The surface that this nanobody covers lies on an HNH domain-containing protein from Candidatus Edwardsbacteria. It takes in the target's N-terminus, a histidine-rich loop, a short stretch of strand and the C-terminal helix. All structures and binding effects described here are computed, and none has been measured.

Target sequence: MFFSEQTLKKAWARAEGKCESTKVVDGRKVPCSRGLHWDKHGMLHEPEGWLARHRVQLANGIIDIAANCEVVCRECHRQATLETG

Starting nanobody: EVQLVESGGGTVQPGGSLRLSCEVSGTGIIIDLMGWDRQAPGKQRELVATIMIDGKIDYADSVKGRFAISRDKDKNTVYLEMNNLKPEDTAVYYCDVYYASLRLGRSVFSWGQGTQVTVSS

Here is the predicted structure of the unmutated complex.
Amino acid sequence: MFFSEQTLKKAWARAEGKCESTKVVDGRKVPCSRGLHWDKHGMLHEPEGWLARHRVQLANGIIDIAANCEVVCRECHRQATLETG
Amino acid sequence: EVQLVESGGGTVQPGGSLRLSCEVSGTGIIIDLMGWDRQAPGKQRELVATIMIDGKIDYADSVKGRFAISRDKDKNTVYLEMNNLKPEDTAVYYCDVYYASLRLGRSVFSWGQGTQVTVSS
Repeated sequence: MFFSEQTLKKAWARAEGKCESTKVVDGRKVPCSRGLHWDKHGMLHEPEGWLARHRVQLANGIIDIAANCEVVCRECHRQATLETG
Repeated sequence: EVQLVESGGGTVQPGGSLRLSCEVSGTGIIIDLMGWDRQAPGKQRELVATIMIDGKIDYADSVKGRFAISRDKDKNTVYLEMNNLKPEDTAVYYCDVYYASLRLGRSVFSWGQGTQVTVSS
């Protein structure tokens, strides 16, 4: 588990039920904003399913705070690139 | 690097059963979700079943009641028990893993090489 239930709930409140990732449209990065449902966490065959994504990773694992927890739809997860950041 | 090793595929008659296994190995990874996709010839790849590390399970409607996903709590191994198999279940089945890579510094979906399941007389 990347994040605790408490962290997931805080991140979800910040996300307001929408995917927080970006996608490329006409050469620009724009917000995805796909509508999601809390109850569909981990339900990736559902159009409103989502997973948590981390922003910062430390040697002892993932920092369990809402600022590090990104609410992201399946499509944005599967489009991840191998770019070094 | 993550390595995924699928096994358990084969040919069975309609109504038959198979059990797929996938062992996920690698250093510097933190797994969040494991699962199975499948792709039949000429069709789009579809998600079959997933299990989160905390035990939450999700199935595609086409397999509910016939397939059961599980994992070994002590190892990063995921299973798919397939019962009452039908010709439309014929496909290459891929093991999936969603994990954080310490080396890459991000979350990654990876798939194995796949195992063939054929349901025919």

Residues are numbered sequentially along each chain, with no antibody numbering scheme. Every substitution is in the binder, and each mutant is made from and compared with the parent, the best design so far.

What does D32E, in CDR1, do to the starting design?

Prediction: The substitution is beneficial. Asp32 rests against target Phe2, whereas Glu32 also reaches Met1 and hydrogen-bonds to the Phe2 backbone. The extra methylene probably brings the carboxylate within bonding range. Although a salt bridge from binder Asp37 to target Arg78 is lost, this mutant becomes the parent.

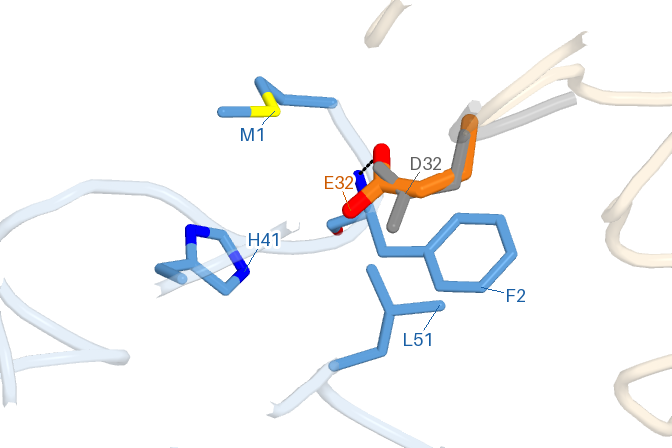
D32E near target Met1, Phe2, His41 and Leu51, with the old side chain gray, the new one orange and target residues blue. The close-ups each come from a single predicted structure, whose polar contacts are dashed; a bond that most other predictions lack is treated as absent in the text.

How does E32M, at the same position, compare?

Prediction: Binding is much weaker, and no reliable bound arrangement emerges. Methionine has similar reach but lacks the carboxylate, which suggests that Glu32's hydrogen bond to the target backbone matters more than length alone. Glu32 stays.

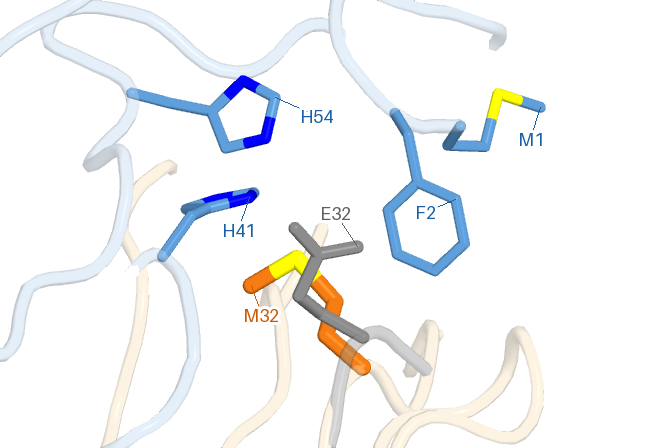
E32M with target Met1, Phe2, His41 and His54.

What follows from I53S/F109L, in CDR2 and CDR3?

Prediction: The modelled interface improves. Ser53 replaces isoleucine's packing against target Met1 with a hydrogen bond to its backbone. Leu109 keeps phenylalanine's contact with target Thr81 but gives up Leu44. Elsewhere, binder Leu47 gains a backbone hydrogen bond to target His45, binder Ser107 meets Phe2, and Glu32 leaves Met1. Neither substitution can be credited alone, and both are carried forward.

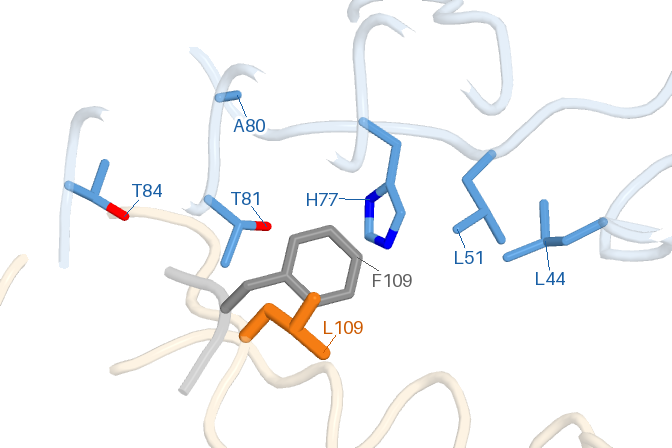
F109L amid target Leu44, Leu51, His77, Ala80, Thr81 and Thr84.

What is the effect of putting two charges into CDR3 with S101R/G105D?

Prediction: The pair is deleterious. Ser101 only grazes target Ile62, and Arg101 finds no lasting partner. Asp105 lies against target Val56, a nonpolar neighbour that offers its charge nothing. Binder Arg45 also ends up near the like charge of target Arg78. Any of these might contribute, and the parent is kept.

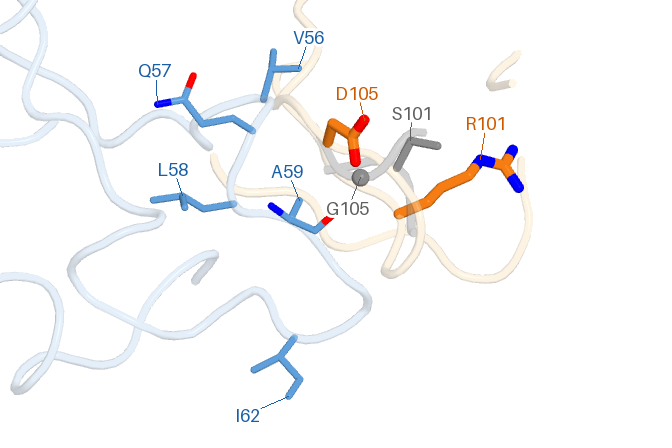
S101R/G105D near target Val56, Gln57, Leu58, Ala59 and Ile62.

How does the interface respond to L109T, in CDR3?

Prediction: Binding is stronger. Leucine only packs against Thr81 in the target's helix, while threonine both packs and hydrogen-bonds there, so a small side chain with a hydroxyl seems a good match. Binder Leu33 also gains contact with target Leu51, Lys56 bonds to the target's Asp39 backbone, and Trp111 reaches target Gly85. This mutant is the new parent.

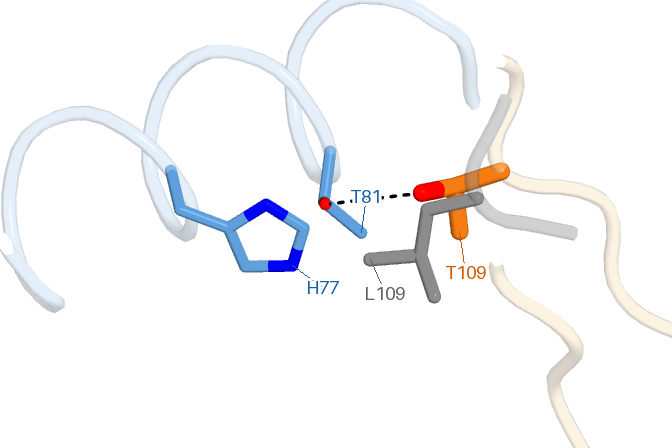
L109T beside target His77 and Thr81.

What happens with Y98W/G105N, both in CDR3?

Prediction: The modelled interface deteriorates sharply. Tyr98 sits among target Phe2, Leu51 and His77 and hydrogen-bonds to the Ala52 backbone. Tryptophan keeps that packing and adds Arg53, but loses the bond. Asn105 merely brushes target Gln57, and the new contacts of binder Leu33 and Lys56 disappear. The missing tyrosine hydroxyl is a plausible cause, though the pair leaves this unresolved. Neither substitution is kept.

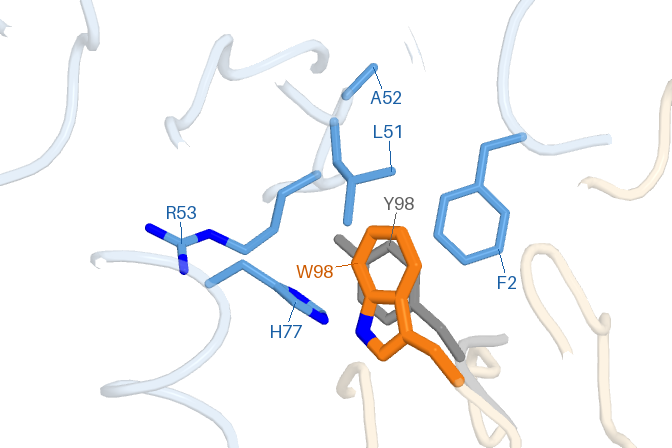
Y98W among target Phe2, Leu51, Ala52, Arg53 and His77.

What does T109H do in CDR3?

Prediction: It is strongly deleterious. Histidine touches target His77 as well as Thr81, but threonine's hydrogen bond is gone, as are the contacts of binder Leu33 with target Leu51 and binder Lys56 with target Asp39. The ring may be unable to place its polar atoms where the hydroxyl sits. Thr109 remains.

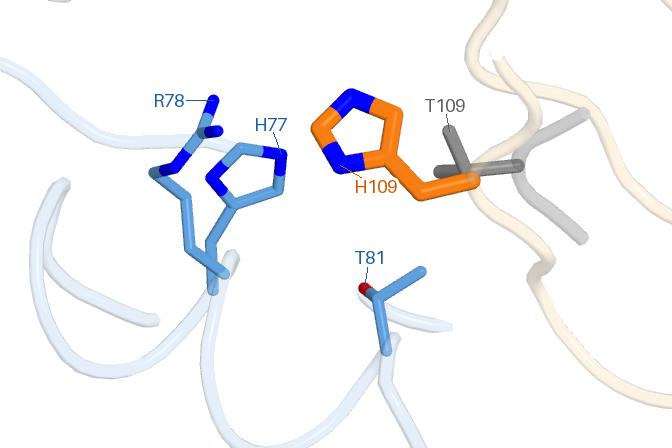
T109H with target His77, Arg78 and Thr81.

How does Y98N fare on its own?

Prediction: Binding is far weaker, and the complex cannot be modelled with confidence. Asparagine can form hydrogen bonds, but is probably too short to fill the space among target Phe2, Leu51 and His77 while reaching Ala52. This single substitution shows how much the model depends on Tyr98, which is retained.

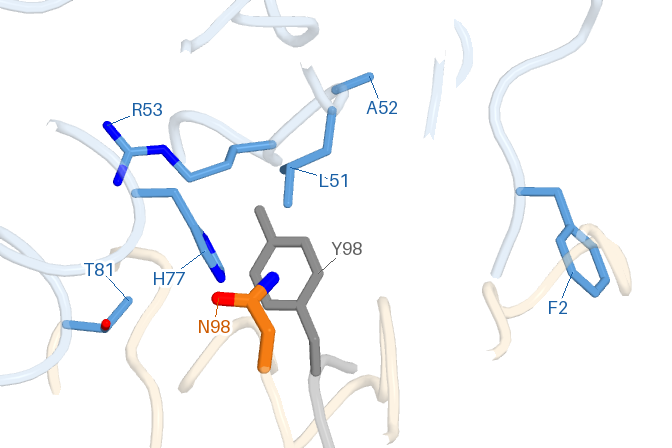
Y98N with target Phe2, Leu51, Ala52, Arg53, His77 and Thr81.

What comes of D54S, in CDR2?

Prediction: The substitution is essentially neutral. Aspartate and serine both just skim target Met1, so the charge here appears dispensable. Binder Ser53 loses its bond to the Met1 backbone at no evident cost. The parent stands.

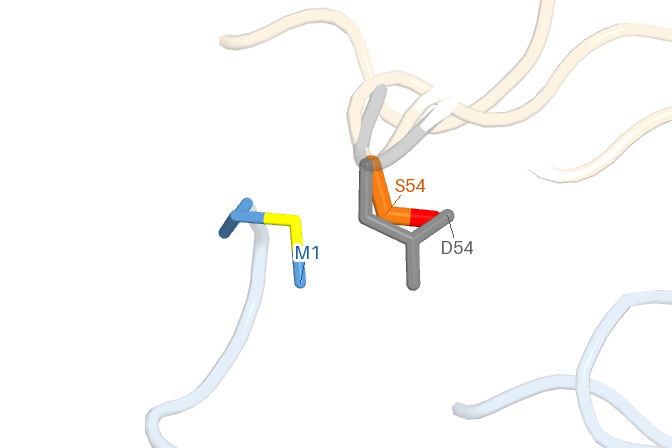
D54S next to target Met1.

What is the result of S107Y, in CDR3?

Prediction: The modelled interface deteriorates. Ser107 touches target Phe2 and hydrogen-bonds to both the backbone and side chain of His54. Tyr107 packs against target Phe3, Arg53 and Ile62, but bonds to His54 only through its own backbone. Binder Glu32 also loses its hold on Phe2. The ring seems to disturb polar contacts that the new packing cannot replace, and Ser107 stays.

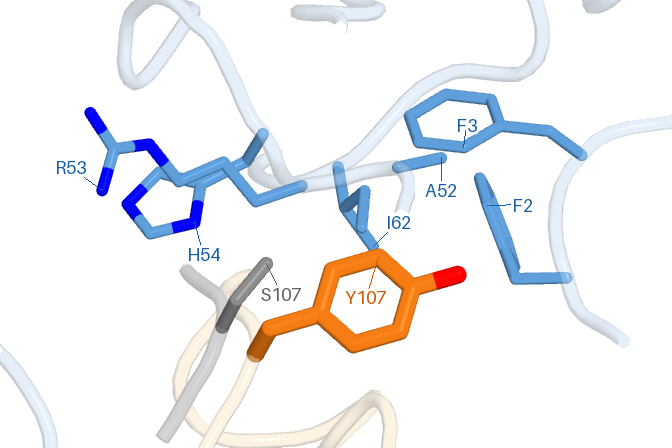
S107Y among target Phe2, Phe3, Ala52, Arg53, His54 and Ile62.

How do the CDR3 substitutions Y98I/T109S behave together?

Prediction: They are highly deleterious, leaving no dependable model of the complex. Isoleucine has neither tyrosine's ring nor a hydroxyl for target Ala52, while serine keeps a hydroxyl that could serve Thr81. Given Y98N, position 98 is the likelier cause, but T109S is not tested alone. Both are dropped.

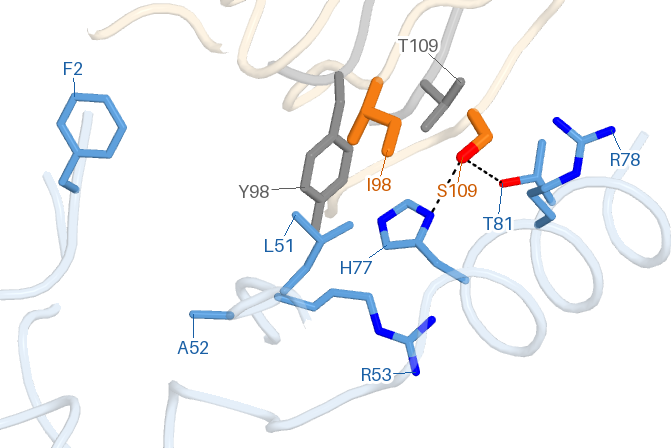
Y98I/T109S with target Phe2, Leu51, Ala52, Arg53, His77, Arg78 and Thr81.

What about D54P/Y98F, spanning CDR2 and CDR3?

Prediction: Binding weakens greatly. Phe98 preserves the packing on target Phe2, Leu51 and His77, but cannot bond to Ala52. Pro54 makes no stable contact, and binder Met52 and Ser53 lose their contacts with target Leu51 and Met1, respectively. The result again suggests a role for the tyrosine hydroxyl, although proline could also distort CDR2. The parent is unchanged.

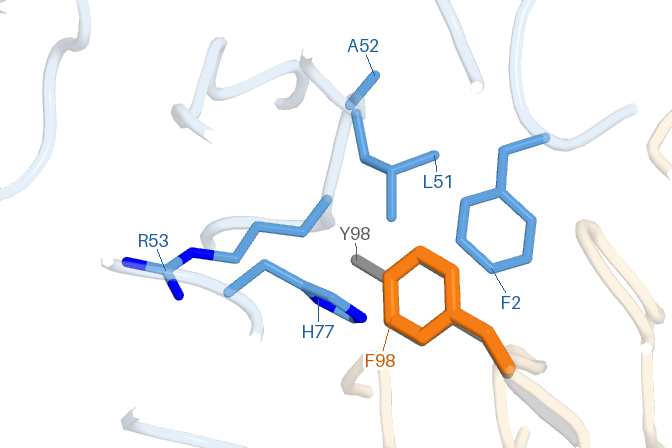
Y98F among target Phe2, Leu51, Ala52, Arg53 and His77.

Where does G105S, in CDR3, leave the design?

Prediction: Binding is about the same. Like glycine, serine makes only glancing contact with target Gln57, Gly61 and Ile62, so this edge position apparently has room for a small side chain. Binder Lys56 loses its bond to target Asp39 without a clear penalty. Gly105 is kept.

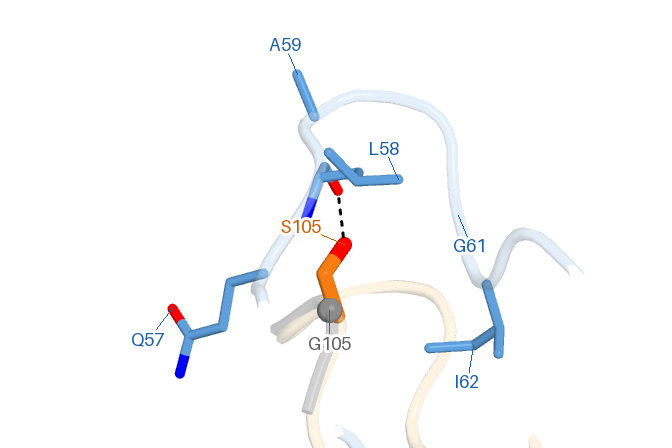
G105S near target Gln57, Leu58, Ala59, Gly61 and Ile62.

What does CDR3 make of Y98W/S107R?

Prediction: The pair is severely deleterious, and the binder's placement becomes uncertain. Larger side chains replace the hydroxyls that serve target Ala52 and His54. Crowding and lost hydrogen bonds are both reasonable explanations, but there are no trustworthy contacts to distinguish them. Neither substitution is adopted.

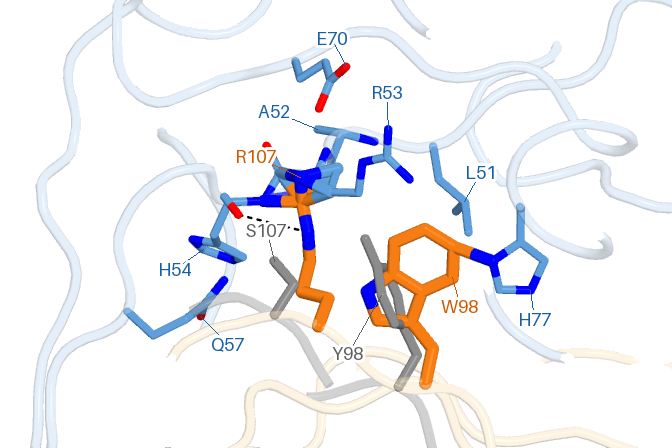
Y98W/S107R with target Leu51, Ala52, Arg53, His54, Gln57, Glu70 and His77.

What changes with I30M/K56R, in CDR1 and CDR2?

Prediction: The pair is roughly neutral. Met30 settles against target Phe2, which isoleucine hardly reaches. Arg56 keeps lysine's contacts with target Met43 and the His41 backbone, and trades the Asp39 bond for bonding and packing with the His41 side chain. These exchanges may simply balance, and the parent is retained.

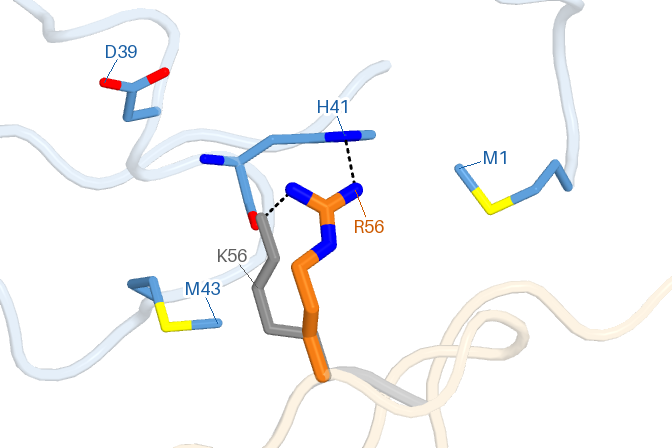
K56R with target Met1, Asp39, His41 and Met43.

How does A100Y, in CDR3, affect the complex?

Prediction: The modelled interface is largely unchanged in quality. Ala100 touches target Phe2 and Ile62, while tyrosine touches Phe2, His54 and Ile63. The ring evidently finds room, but the contacts do not explain why it brings no gain. Ala100 stays.

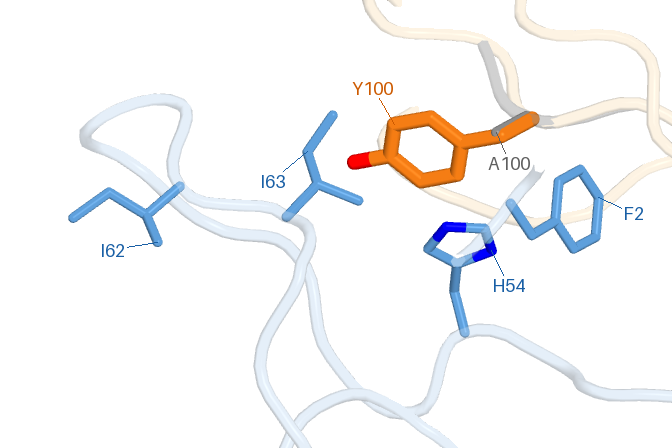
A100Y among target Phe2, His54, Ile62 and Ile63.

The best design overall is the L109T mutant, which differs from the start by D32E/I53S/F109T. Its predicted binding is much stronger than the starting design's, and its modelled interface is of moderate confidence.

Final nanobody: EVQLVESGGGTVQPGGSLRLSCEVSGTGIIIELMGWDRQAPGKQRELVATIMSDGKIDYADSVKGRFAISRDKDKNTVYLEMNNLKPEDTAVYYCDVYYASLRLGRSVTSWGQGTQVTVSS

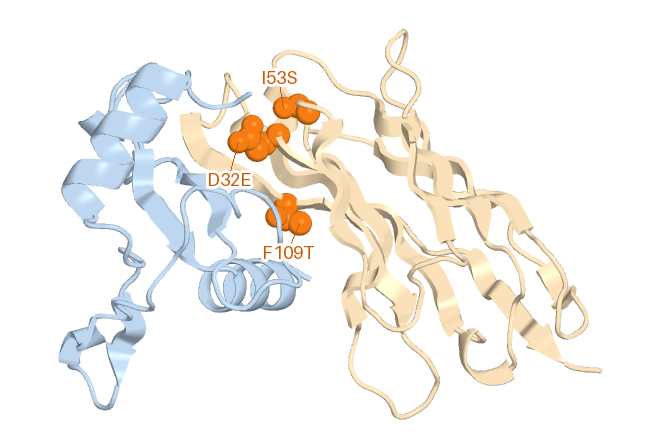
The whole final complex, with the target pale blue, the binder pale orange and the side chains that differ from the start as orange spheres.

For this target, the predictions favor well-placed hydrogen bonds supported by packing. Binder position 98 prefers tyrosine, with its ring among target Phe2, Leu51 and His77 and its hydroxyl available to the Ala52 backbone. Small hydroxyl-bearing residues suit its neighbours: Ser107 for target His54 and Thr109 for target Thr81. At the target's N-terminus, binder Glu32 is favored for its bond to the Phe2 backbone, while Ser53 bonds to Met1 but has no separately established benefit.

In the final model, binder Leu47, Lys56 and Asp58 hold the target loop between Asp39 and His45, and binder Asp37 again pairs with target Arg78, though none of these is tested alone. Binder positions 30, 54, 56, 100 and 105 accept certain substitutions without predicted gain. The predictions argue against replacing Tyr98, against methionine at 32, tyrosine at 107 or histidine at 109, and against the combination of Arg101 and Asp105. Extra packing that costs one of the central hydrogen bonds is expected to be a poor trade.